Interviewer: The target is an anti-sigma factor antagonist from Streptosporangiaceae: MRHQHLPGLSLIALAGEIDRTTSAQLADYVARVRRAGDHVVFDLTELRFLDSSGLRVLLMCAQACAAEGVQVHLAGARAAPARLLTTTGLGGHLPVHAEVEQAITAAVTQGG

The starting binder is a nanobody: EVQLVESGGGLVQAGGSLRLSCVASGIDVDIHDLAWYRQPPGNERDWVATIWLDSIKYADSVKGRFTVSRDNAKNTLYLQMNSLEPEDTATYYCWDKDNKIWGQGTLVTVSS

Computed backbone of the complex, before any changes:
């Protein structure tokens, strides 16, 4: 997991597999690196696996961001993660973008 | 395919208790935005409670008497109803707001 801070935005890159055995590490990482009041972009380009445990962490982040008037964006999902995101009906909570640049642009133009 | 199946309804005396179940398939109760509604005879469906992640909210008419919970292993949402009143007589429905799916309902009758 890697992160980068931009003006008003925290970019968090995920890789490998996020499941029940790794989701607590993700939650701890997000809590440490996220700045309050930032939009968050999760870069899923290198993510090979995502299940409901991982989704719960992303949704908890979205809930915290919504309370702060900012949004979470997901970007670059492929294969199994992309199919999960399409079929879960959670797009109202987790806006999904094809490319990381699109998600960054969306977050920046929303005042982030 | 998302499916919600309610059970646990029946006849109970005023002051009694009853626990309703909503068994879900095609979604995970731990991550989806779920609710209980009820429809009194001859009336519209009324909101009872919502559960999403760690956030639980109740209609004023049921606060302190009804408790929502879930069992992730059984993928089941519960409604514990205590101190039941004749005005609680209704068909109770489980609602998935994310996918806009209703269950079939379970009838609760509270006799005086």
């Amino acid at each position: 997991m890697r992160h980068q801070h931009l003006p008003g935005l925290s970019l968090i890159a995920l890789a490998g597999e996020i499941d029940r055995t790794t989701s607590a590490q993700l939650a701890d990482y997000v809590a440490r690196v996220r700045r309050a009041g930032d939009h968050v972009v999760f870069d899923l380009t290198e993510l090979r696996f995502l299940d409901s445990s991982g989704l719960r962490v992303l949704l908890m982040c979205a809930q915290a961001c919504a309370a702060e008037g900012v949004q979470v964006h997901l970007a670059g999902a492929r294969a199994a993660p992309a199919r999960l995101l399409t079929t879960t009906g959670l797009g109202g909570h987790l806006p999904v973008h094809a490319e990381v640049e699109q998600a960054i642009t969306a977050a920046v133009t929303q005042g982030g | 395919e998302v499916q919600l199946v309610e059970s646990g309804g029946g006849l109970v005396q005023a002051g009694g208790s009853l626990r309703l179940s909503c068994v879900a398939s095609g979604i995970d109760v731990d991550i989806h935005d779920l609710a209980w509604y009820r429809q009194p005879p001859g009336n519209e469906r009324d909101w009872v409670a919502t559960i999403w992640l760690d956030s639980i909210k109740y209609a004023d008419s049921v606060k302190g008497r009804f408790t929502v919970s879930r069992d992730n292993a059984k993928n089941t949402l519960y409604l514990q109803m205590n101190s039941l009143e004749p005005e609680d007589t209704a068909t109770y429905y489980c609602w998935d707001k994310d996918n806009k799916i209703w269950g079939q309902g379970t009838l609760v009758t509270v006799s005086s």

Where do they meet?

Designer: On a mostly helical target surface, where Leu55, Leu59, Met60 and Leu90 lie among polar Ser52, Arg56, Gln63, Thr87, Thr88 and His93. Numbering is sequential along each chain, not by an antibody scheme. All structures and effects come from comparing computed models, not from measurement.

Interviewer: What does isoleucine in place of the binder's Leu53 do?

Designer: Leu53, in CDR2, rests against the target's Leu59, Met60 and Gln63. The mutation is predicted to destabilize the complex. No reliable pose emerges, but branching next to the backbone may fit poorly.

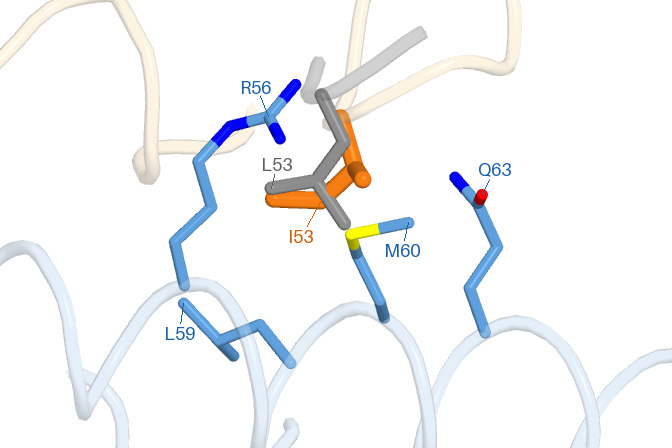
Isoleucine (orange) in place of Leu53 (gray), with target Arg56, Leu59, Met60 and Gln63 in blue. The close-ups each come from a single predicted structure, whose polar contacts are dashed; some don't hold up in repeat predictions, and the text doesn't count them.

Interviewer: And valine in place of Asp54?

Designer: This CDR2 aspartate forms a salt bridge with target Arg56. Valine is predicted to destabilize the complex. Its placement is uncertain, and losing the charge pair is a plausible cause.

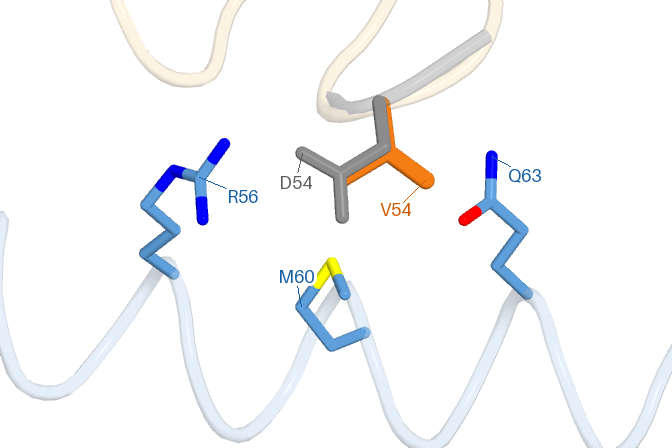
Valine in place of Asp54, overlaid on the reference pose, near target Arg56, Met60 and Gln63.

Interviewer: Phenylalanine in place of Asn99?

Designer: Asn99, in CDR3, only grazes the target's Thr88 and Gly89. The prediction is a destabilized complex, with no dependable pose. Perhaps the ring lacks room.

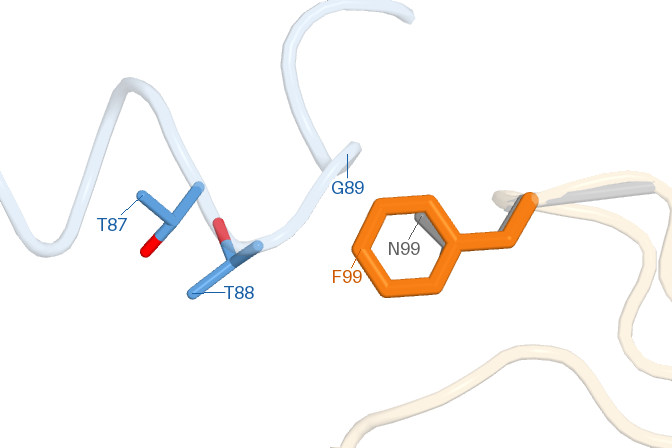
Phenylalanine in place of Asn99, overlaid on the reference pose, near target Thr87, Thr88 and Gly89.

Interviewer: What about asparagine in place of Leu53?

Designer: Replacing the leucine that meets target Leu59, Met60 and Gln63 is predicted to destabilize the complex severely. The pose is unresolved, but an amide probably covers that greasy patch poorly.

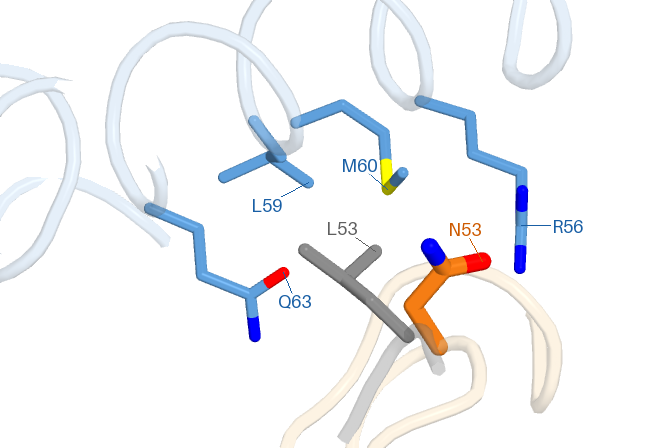
Asparagine in place of Leu53, overlaid on the reference pose, near target Leu59, Met60 and Gln63.

Interviewer: Asparagine in place of Trp52?

Designer: This CDR2 tryptophan lies against target Leu59, Gln63 and His93. Strong destabilization is predicted, without a clear pose. A small amide presumably cannot replace the broad ring.

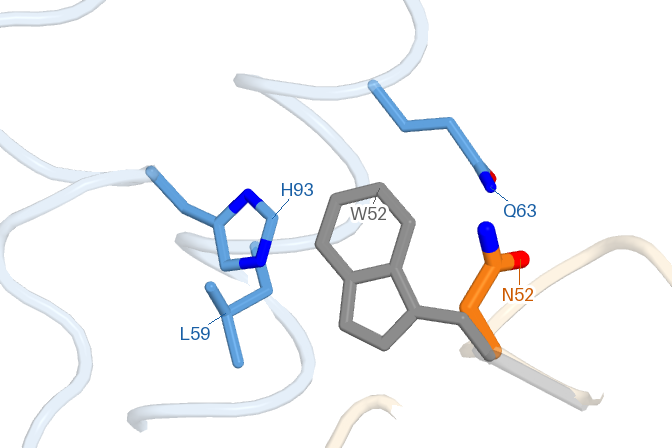
Asparagine in place of Trp52, overlaid on the reference pose, near target Leu59, Gln63 and His93.

Interviewer: Valine in place of Ile31, together with glycine in place of Asp98?

Designer: Ile31, in CDR1, touches target Leu55, Arg56 and Leu59, while Asp98, in CDR3, touches Leu90 and hydrogen-bonds to His93. The pair is predicted to stabilize the complex, so this mutant replaces the start as the reference, the design that is built on and compared against.

The binder shifts. Val31 keeps Arg56 and Leu59, and Gly98 only brushes the target. Binder His32 leaves Leu90 and hydrogen-bonds to the Thr87 backbone, while binder Asp33 bonds to His93 and, backbone to backbone, to Thr88. Binder Asp30 loses a backbone hydrogen bond to Arg56, and Trp52 leaves Gln63. Smaller side chains may let CDR1 settle differently, though neither mutation can be credited alone.

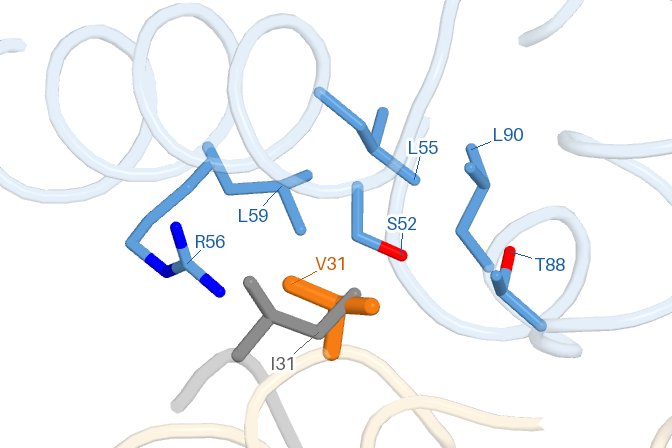
Valine in place of Ile31, near target Leu55, Arg56 and Leu59.

Interviewer: Arginine in place of Asn99?

Designer: Asn99 now sits against target Thr87. Arginine is predicted to destabilize the complex greatly, leaving no trustworthy pose. As with phenylalanine, bulk may be the trouble.

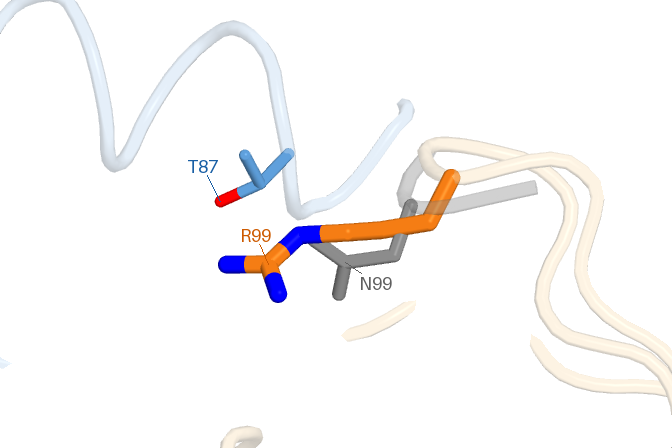
Arginine in place of Asn99, beside target Thr87.

Interviewer: Asparagine in place of Asp30?

Designer: Asp30, in CDR1, makes a salt bridge with target Arg56. Predicted stability is essentially unchanged, so the reference stays. Asparagine still leans on Arg56, suggesting the charge here is dispensable.

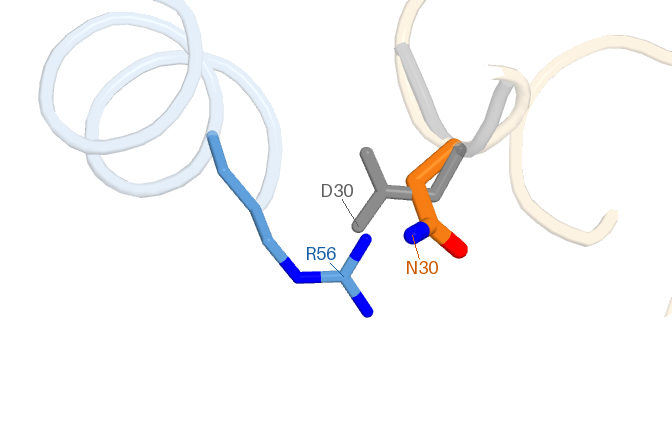
Asparagine in place of Asp30, beside target Arg56.

Interviewer: How about serine in place of Asp33?

Designer: Asp33 bonds to target Thr88 and His93 and lies against Gly89 and His93. Serine is predicted to destabilize the complex. Both hydrogen bonds survive, and binder Trp52 gains contact with target Leu94, but serine no longer presses against His93. Aspartate's shape or charge may suit that histidine better.

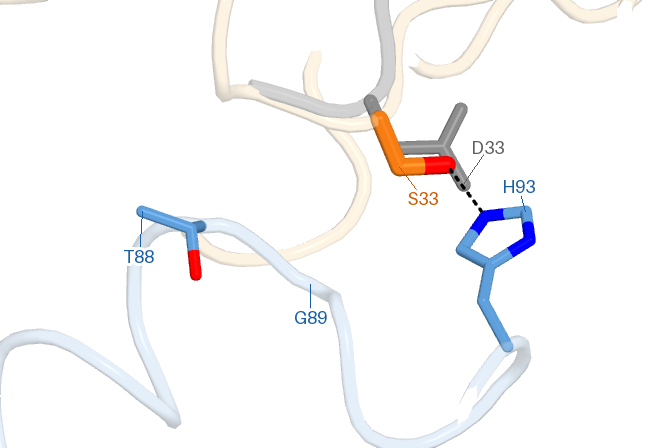
Serine in place of Asp33, near target Thr88, Gly89 and His93.

Interviewer: Aspartate in place of His32?

Designer: His32 bonds to the target's Thr87 backbone and rests on Thr88. This mutation is predicted to destabilize the complex sharply. The pose is uncertain, but aspartate lacks the ring and normally cannot donate a hydrogen bond, either of which could matter.

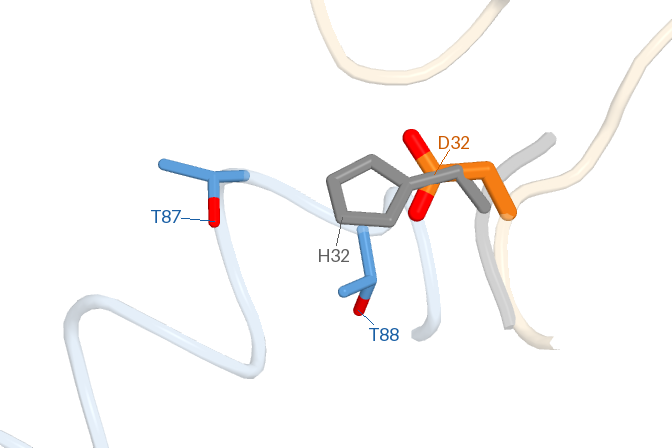
Aspartate in place of His32, near target Thr87 and Thr88.

Interviewer: And aspartate in place of Leu53?

Designer: In the reference, Leu53 contacts target Leu59 and Gln63. A large destabilization is predicted, with no settled pose. Burying a charge against Leu59 would likely be costly.

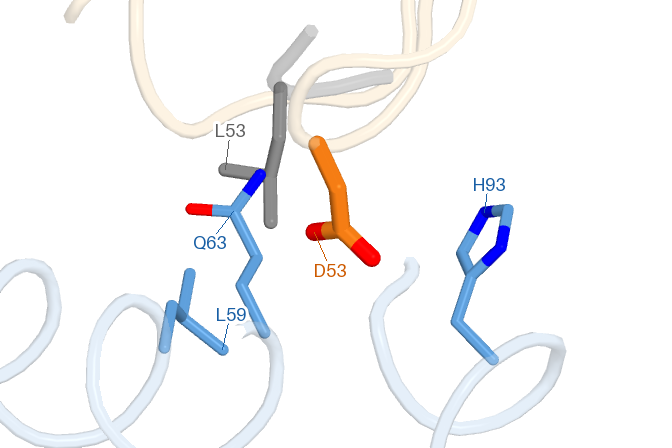
Aspartate in place of Leu53, overlaid on the reference pose, near target Leu59, Gln63 and His93.

Interviewer: Glutamate in place of Asp33?

Designer: Asp33 engages target Thr88, Gly89 and His93. Glutamate is predicted to destabilize the complex heavily, and its contacts cannot be assigned. Since the charge is retained, the extra length is the likely problem.

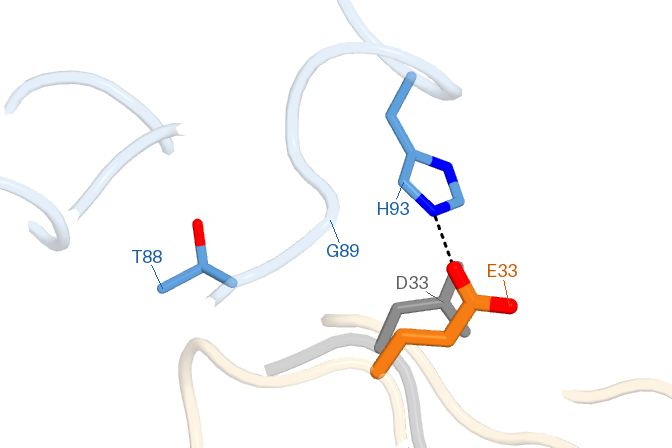
Glutamate in place of Asp33, near target Thr88, Gly89 and His93.

Interviewer: Serine in place of Asp30?

Designer: Asp30 pairs with target Arg56. Serine is predicted to stabilize the complex and joins the reference. A hydrogen bond to Arg56 replaces the salt bridge. Because neutral asparagine makes no real difference, the small hydroxyl probably matters more than removing the charge.

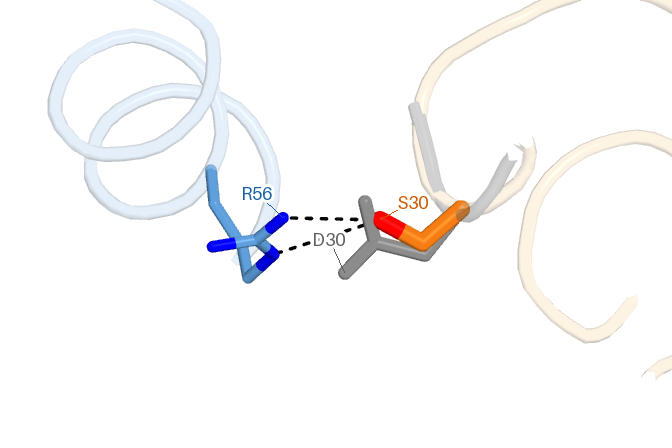
Serine in place of Asp30, beside target Arg56.

Interviewer: Tyrosine in place of Leu53, with glutamine in place of Gly98?

Designer: Leu53 touches target Leu59 and Gln63, and Gly98 skims the stretch from Thr86 to Gly89. Together the mutations are predicted to destabilize the complex greatly, with no reliable pose. Glutamine might crowd that stretch, but the two effects cannot be separated.

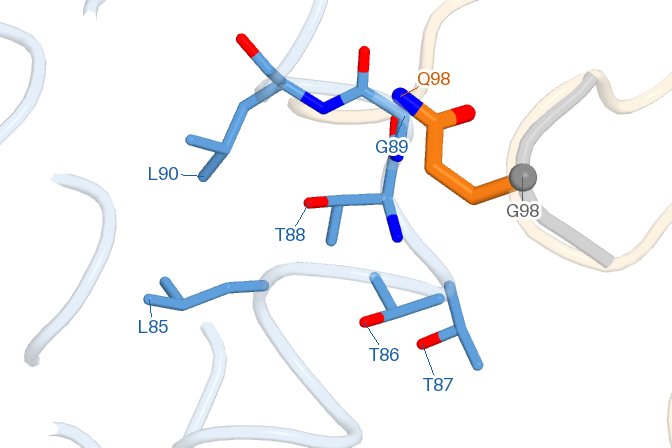
Glutamine in place of Gly98, overlaid on the reference pose, near target Leu85 through Leu90.

Interviewer: Tryptophan in place of Leu53?

Designer: Exchanging that leucine on target Leu59 and Gln63 is predicted to stabilize the complex, and this mutant becomes the reference. Tryptophan spreads across Arg56, Leu59 and Met60 and hydrogen-bonds to Gln63. Its broad ring and polar nitrogen seem suited to a greasy patch with a polar rim.

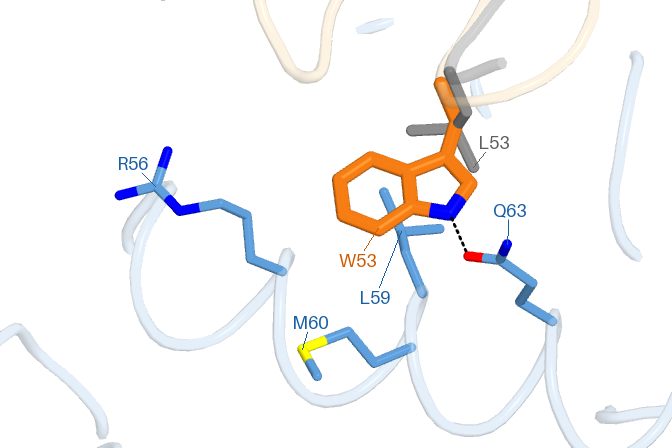
Tryptophan in place of Leu53, near target Arg56, Leu59, Met60 and Gln63.

Interviewer: Isoleucine in place of Val29?

Designer: Val29, in CDR1, has no consistent target contact. Predicted stability stays about level, and valine is retained. Isoleucine makes no lasting contact either, which probably explains it.

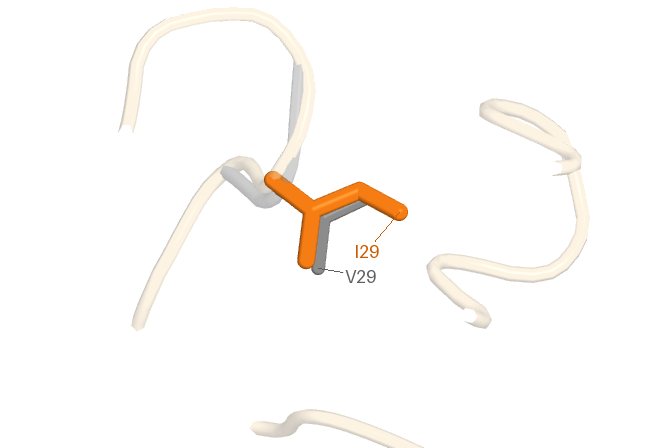
Isoleucine in place of Val29, with no target residue close enough to show.

Interviewer: Glutamate in place of Asp28, with proline in place of Val31?

Designer: In CDR1, Asp28 hydrogen-bonds to target Ser52 and forms a salt bridge with Arg56, while Val31 rests on Leu55 and Leu59. The pair is predicted to destabilize the complex severely, and the pose is unclear. Proline could distort the loop, or glutamate could overreach its partners.

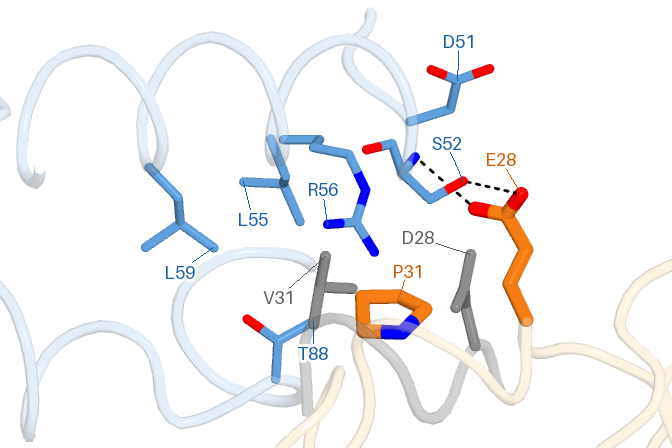
Glutamate in place of Asp28 and proline in place of Val31, near target Ser52, Leu55, Arg56 and Leu59.

Interviewer: Which design comes out best?

Designer: The one carrying Ser30, Val31, Trp53 and Gly98: EVQLVESGGGLVQAGGSLRLSCVASGIDVSVHDLAWYRQPPGNERDWVATIWWDSIKYADSVKGRFTVSRDNAKNTLYLQMNSLEPEDTATYYCWDKGNKIWGQGTLVTVSS

Its interface is modelled with confidence, and its mutations together are predicted to stabilize the complex greatly over the start.

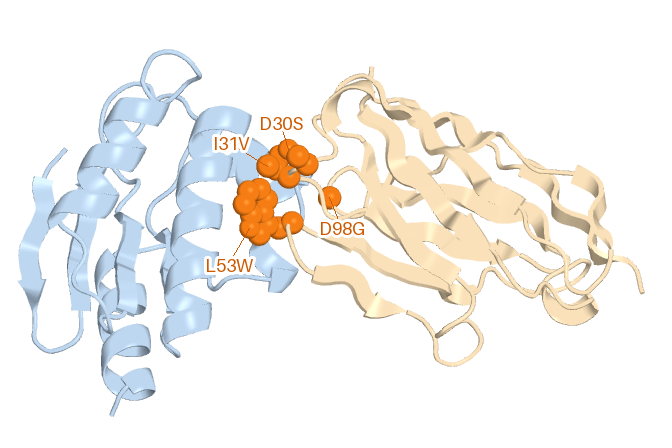
The final complex, with the target pale blue, the binder pale orange and the changed side chains as orange spheres.

Interviewer: So what does this target want from a binder?

Designer: The predictions favor an interface carried by CDR1 and CDR2. Nonpolar side chains cover the patch around target Leu59: tryptophans at binder positions 52 and 53, and valine at 31, a choice supported only together with glycine at 98. Short polar groups serve the rim, with binder Asp28 and Ser30 meeting target Arg56, and binder Asp54 meeting Gln63. The binder's His32 and Asp33 hold the target backbone at Thr87 and Thr88, and Asp33 also reaches His93.

On the binder, the predictions disfavor small polar residues at 52 or 53, isoleucine at 53, valine at 54, aspartate at 32, a longer or shorter side chain at 33, and bulk at 99.